Our target is formamidopyrimidine-DNA glycosylase from Anaerovibrio lipolyticus, a bacterial DNA repair enzyme that removes oxidized purines; the chain used here may be only one domain of it.

Target sequence: MGTLYAMPIDELWRISGLSSMGPEPLSDDFTLEYLITGLKKRKGNIKALLLNQQFIGGLGNIYVDECLAIAGIRPERSADSITNEESARLFCAINRVIHEGIEHGGTTFRDYRDGVGQSGTHQFHLYVYGRKSLPCLKCGTPIIKTEVAGRGTHYCPNCQQ

The site we look at mixes greasy and charged ground. Helices supply Phe109, Tyr112 and Arg113; strands supply Leu134, Pro135 and Lys145; loops supply Tyr129, Gly130, Arg131 and Leu137. The binder is a nanobody, numbered sequentially along its chain.

Starting binder sequence: QVQLQESGGGSVQAGGSLKLSCAASGRTSGIYYMGWFRQAPGQDREFVATIDISGFTHYADSVKGRFTISRDNAKNTGYLQMNSLKPEDTAVYYCAATQIRGIDSDDEETYWGQGTQVTVSS

Every structure and every verdict on binding here is computed; nothing has been measured. The starting design is the first current lead, and its modelled pose against the target is not confident, so we cannot yet say what its residues touch.

The first variant carries two substitutions, Gly30 to Tyr in CDR1 and Glu108 to Ser in CDR3. It ranks worse than the current lead, which stays. Neither design has a pose we can trust, so contacts cannot explain this. One inference is that Ser gives up a negative charge that a site with several basic residues could use.

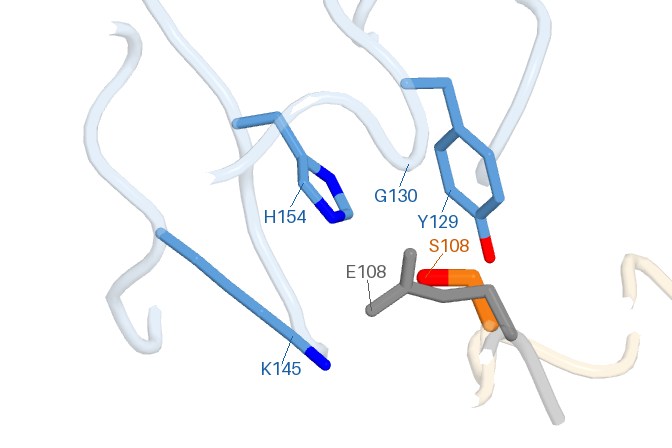
Glu108 to Ser on the binder, old side chain gray and new one orange, near target residues Tyr129, Gly130, Lys145 and His154 in blue. Dashes in these pictures mark polar contacts in a single prediction; some don't hold up in repeat predictions, and the text doesn't count them.

Next, in CDR2, comes a single substitution, Thr50 to Leu. It underperforms the current lead in silico and is set aside. Leu is larger and greasier than Thr, but with no reliable pose on either side, the reason stays open.

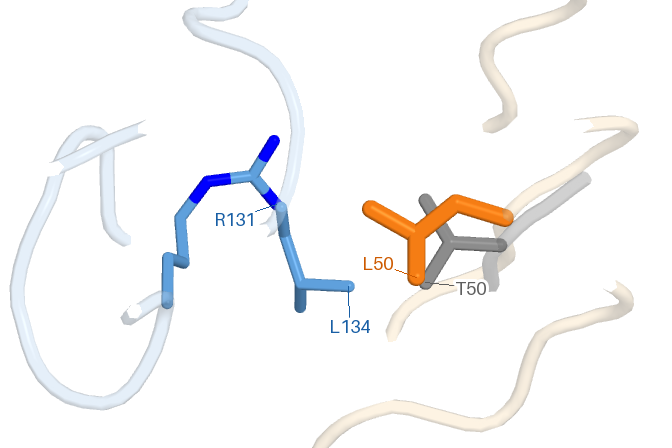
Thr50 to Leu on the binder, near target residues Arg131 and Leu134.

The following variant combines Ile31 to Arg in CDR1 with Ile103 to Leu and Ser105 to Thr in CDR3. Predicted affinity decreases, and the lead is unchanged. Again neither pose is dependable, and three substitutions together leave no way to assign blame.

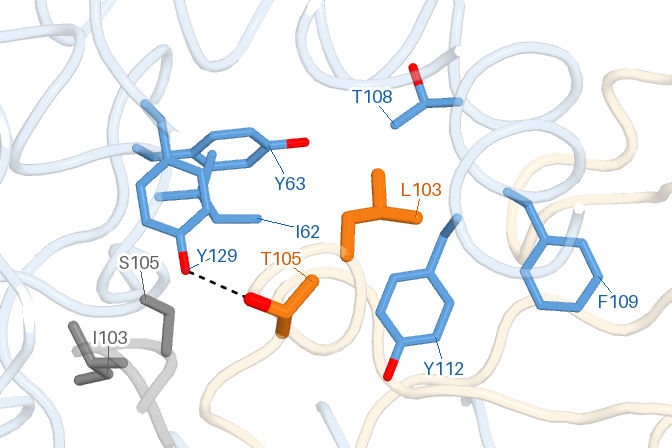
Ile103 to Leu and Ser105 to Thr, with the old binder laid onto the new pose, near target residues Ile62, Phe109, Tyr112 and Tyr129.

Staying in CDR3, we take Gly102 to Tyr together with Ser105 to Pro. This pair is predicted to be deleterious, so it is not kept. The contacts are unresolved before and after. Perhaps the loop suffers from losing a flexible glycine and gaining a rigid proline, though the two effects are not separated.

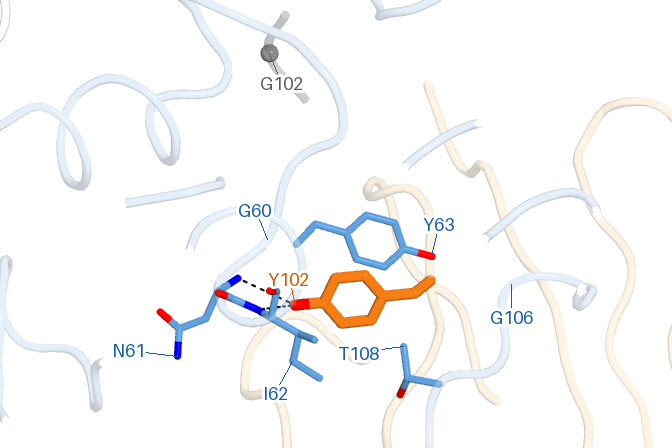
Gly102 to Tyr, with the old binder laid onto the new pose, near target residues Asn61, Ile62, Tyr63 and Thr108.

Now a lone substitution in the same loop, Asp104 to Ala. The variant ranks worse, and the lead stands. Ala removes a negative charge, but without a trustworthy pose we cannot say whether Asp104 ever meets the target.

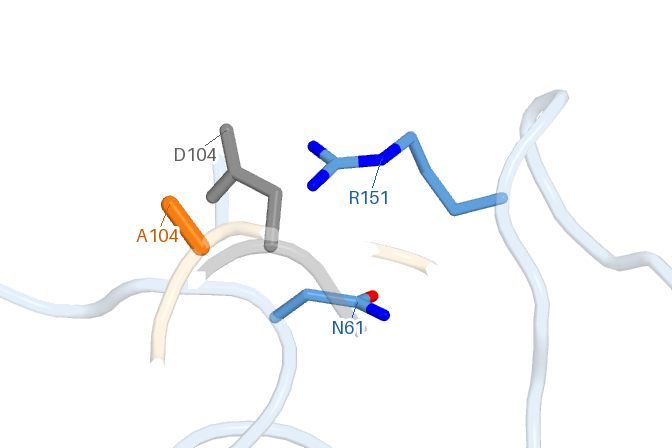
Asp104 to Ala on the binder, near target residues Asn61 and Arg151.

The next variant pairs His58 to Tyr in CDR2 with Glu108 to Asp in CDR3. It outperforms the current lead in silico and replaces it. The old contacts are unknown, but the new pose is readable. The binder's Tyr58 rests against the target's Pro135 and Leu137. Asp108 packs against Gly130, forms a salt bridge with Lys145 and a hydrogen bond to His154, and adds a backbone hydrogen bond to Lys145. An aromatic ring on greasy ground and an acid beside a lysine are both sensible chemistry, but the gain belongs to the pair.

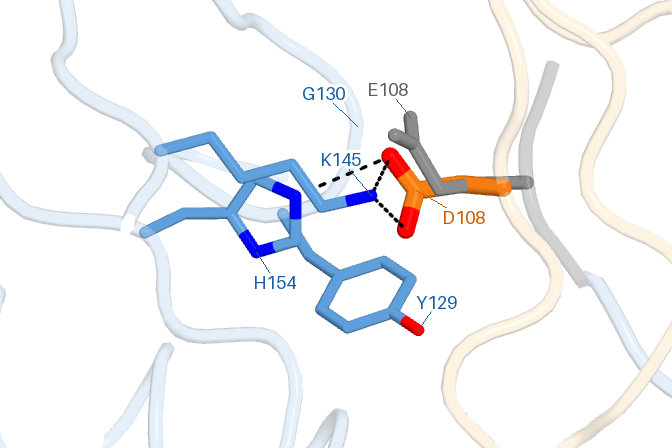
Glu108 to Asp on the binder, near target residues Tyr129, Gly130, Lys145 and His154.

From this new lead, two CDR3 residues shrink: Ile103 to Ala and Ser105 to Gly. The variant ranks better and is carried forward. Curiously, the contacts do not show why. Ile103 packs against the target's Arg110, while Ala103 has no lasting contact. Position 105 keeps its backbone hydrogen bond to Tyr129. Elsewhere, Asp106 loses a hydrogen bond to the backbone of Gly152, and Asp108 loses its packing on Gly130. Smaller side chains may simply let the loop settle more easily.

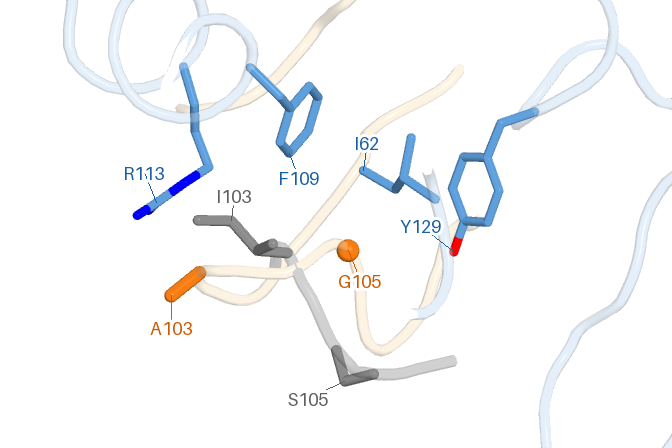
Ser105 to Gly and Ile103 to Ala, with the old binder laid onto the new pose, near target residues Ile62, Phe109, Arg113 and Tyr129.

The same two positions change again, Ala103 to Tyr and Gly105 to Val. Predicted affinity decreases sharply, and the lead holds. The confident pose disappears, and with it the backbone hydrogen bond from position 105 to Tyr129. Added bulk in this loop is a plausible cause, though either residue could be responsible.

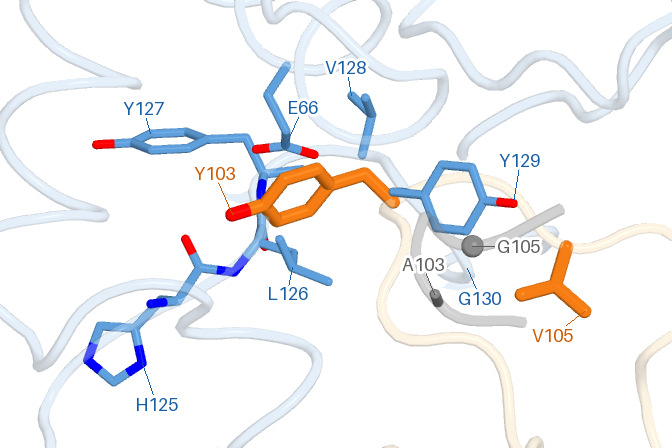
Ala103 to Tyr and Gly105 to Val, laid onto the earlier design's pose, near target residues His125, Leu126, Tyr129 and Gly130.

We move to Tyr33 to Leu in CDR1, combined with Gly102 to Val in CDR3. The pair ranks far worse and is dropped. In the lead, Tyr33 hydrogen-bonds through its side chain to the backbone of the target's Tyr129 and packs on Gly130, Arg131 and Leu134; Gly102 has no stable contact. The variant has no dependable pose. Leu cannot make that side-chain hydrogen bond, which may matter, but Val102 is a second suspect.

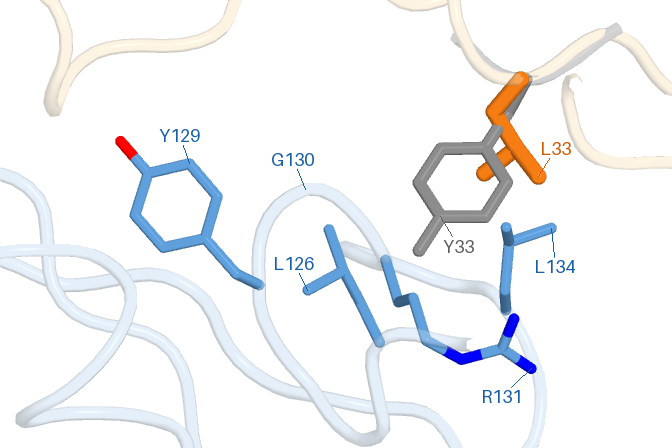
Tyr33 to Leu, laid onto the earlier design's pose, near target residues Tyr129, Gly130, Arg131 and Leu134.

Another pair follows: Ile53 to Leu in CDR2 and Ile100 to His in CDR3. It is predicted to be strongly deleterious, and the lead remains. Ile53 packs on the target's Tyr112 and Ile100 on Tyr129, but the variant's pose is too uncertain to show what replaces them. The more polar His may suit a greasy contact poorly; the pairing leaves that untested.

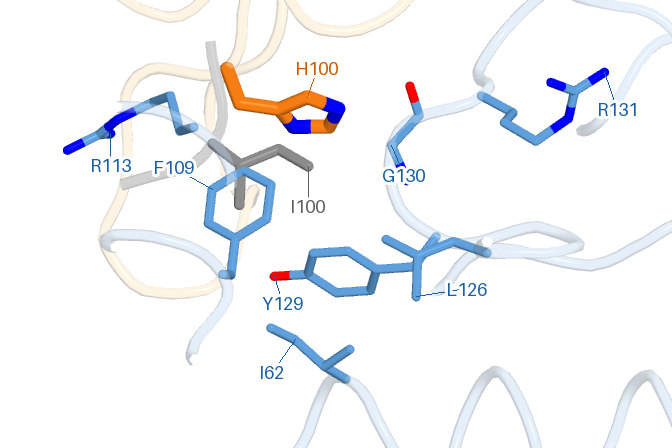
Ile100 to His on the binder, near target residues Phe109, Arg113, Leu126 and Tyr129.

Here is a single substitution in CDR1, Tyr32 to Val. It ranks better than the current lead and takes its place. Tyr32 packs on the target's Phe109 and Leu126, whereas Val32 packs on Tyr112 and Arg113. Nearby, Asp52 gains packing and a hydrogen bond to Tyr112, and Ile53 gains packing on Gly115. The smaller side chain may let CDR2 come closer, and this time the gain belongs to one substitution.

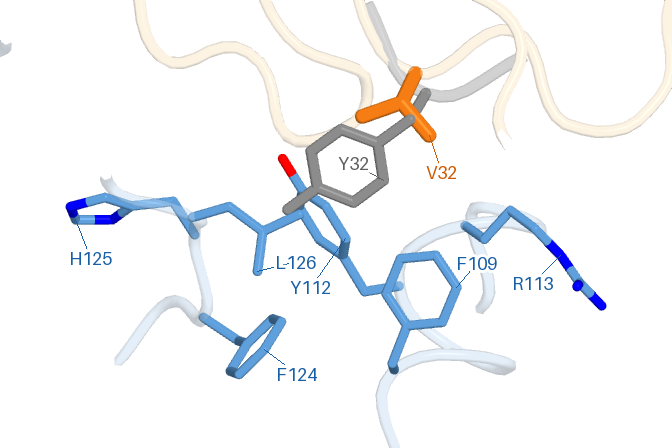
Tyr32 to Val on the binder, near target residues Phe109, Tyr112, Arg113 and Leu126.

Back one step along CDR1, Tyr33 to Ala is tried alone. The variant falls far behind in silico, and the lead is kept. Tyr33 again starts with its hydrogen bond to the Tyr129 backbone and its packing on Gly130, Arg131 and Leu134; afterward no reliable pose is left. Ala has neither the ring nor the hydroxyl, a likely reason for the loss, and no partner substitution clouds the result.

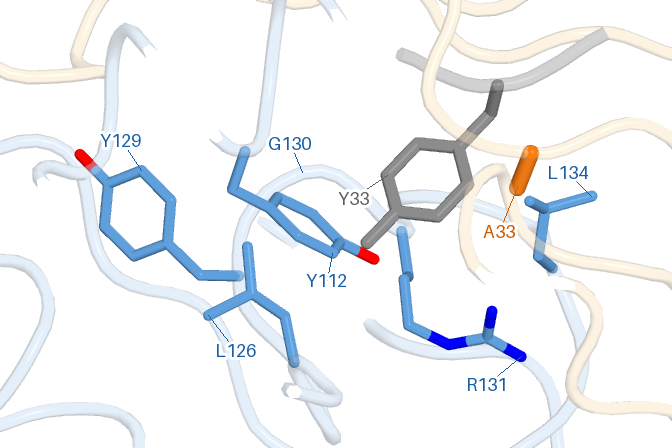
Tyr33 to Ala on the binder, near target residues Tyr129, Gly130, Arg131 and Leu134.

Three substitutions arrive together: Gly30 to Glu and Met34 to Tyr in CDR1, and Ile53 to Pro in CDR2. Predicted affinity increases, and this variant becomes the lead. Gly30 has only slight contact with the target's Arg113; Glu30 packs on it and forms a salt bridge, as opposite charges can. Position 34 has no lasting contact before or after. Pro53 keeps Tyr112, trading Gly115 for Arg113. Ile100 gains a backbone hydrogen bond to Arg113 and Asp108 packs on Gly130, while Asp106 loses a salt bridge with Arg151. The credit is shared.

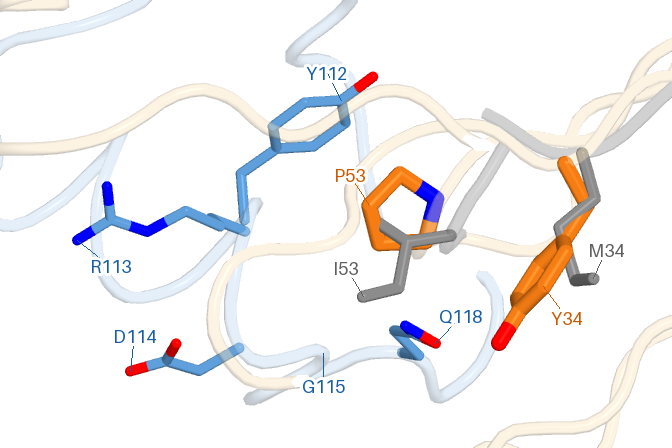
Ile53 to Pro and Met34 to Tyr on the binder, near target residues Tyr112, Arg113, Gly115 and Gln118.

Position 50 returns, now as Thr50 to Glu. It is predicted to be neutral, so the lead is not replaced. Both residues pack on the target's Leu134, and Glu50 adds a salt bridge with Arg131. Yet Tyr33 loses its hydrogen bond to the Tyr129 backbone, and Phe56 its packing on Leu137. Gains and losses may roughly cancel.

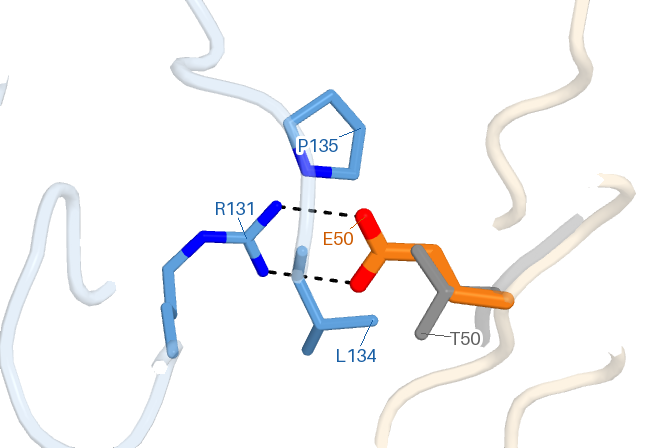
Thr50 to Glu on the binder, near target residues Arg131, Leu134 and Pro135.

Also in CDR2, Pro53 to Ile comes with Phe56 to Arg. The variant ranks worse, and the lead survives. Ile53 keeps packing on Tyr112 but not on Arg113. Phe56 packs on His125 and Leu137; Arg56 instead hydrogen-bonds to His125 and to the backbone of Phe124. Those polar contacts may not repay the lost greasy packing, though Ile53 could contribute.

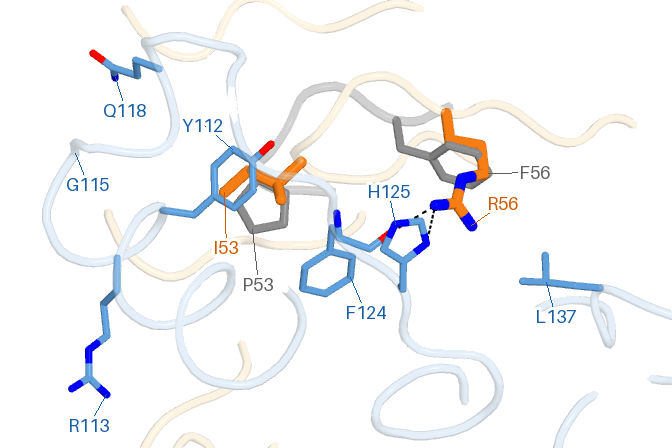
Phe56 to Arg and Pro53 to Ile on the binder, near target residues Tyr112, Arg113, His125 and Leu137.

So the best design overall is the one carrying Glu30, Tyr34 and Pro53 on top of the earlier gains. It ranks far better than the starting design, and its modelled interface is confident.

Final binder sequence: QVQLQESGGGSVQAGGSLKLSCAASGRTSEIVYYGWFRQAPGQDREFVATIDPSGFTYYADSVKGRFTISRDNAKNTGYLQMNSLKPEDTAVYYCAATQIRGADGDDDETYWGQGTQVTVSS

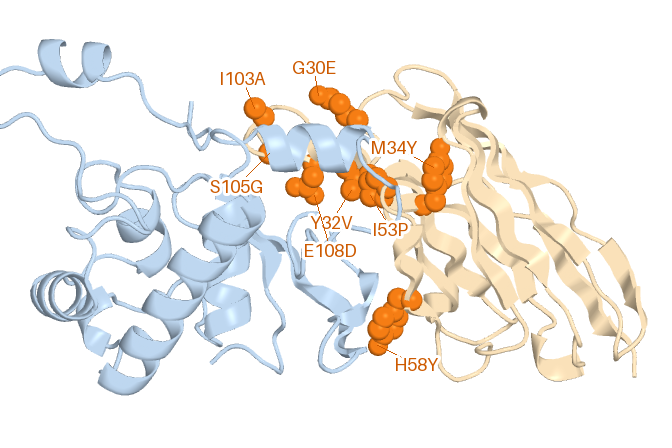
The whole final complex, target pale blue and binder pale orange, with side chains that differ from the start as orange spheres.

What does this target want from a binder? The predictions favor, most clearly, a Tyr at position 33: Ala alone there is strongly deleterious. They favor a small Val over Tyr at 32, also tested alone. At 50, Thr serves well against Leu134; Leu ranks worse, and Glu brings no net gain. Around Leu134, Pro135 and Leu137, the model places greasy or aromatic side chains: Tyr58, Phe56, and the framework's Phe37 and Phe47, which are never varied here.

For the basic residues, acids look useful: Glu30 facing Arg113, and Asp108 facing Lys145, with Asp52 hydrogen-bonding to Tyr112. In CDR3, Ala103, Gly105 and Gly102 appear in the best design, and every bulkier replacement tried there ranks worse, so bulk is best avoided. Keeping Ile100 and Asp104 also looks prudent, though Asp104 has no contact to explain it. Apart from positions 32, 33, 50 and 104, these lessons rest on substitutions made in combination, so treat them as leads to test one at a time.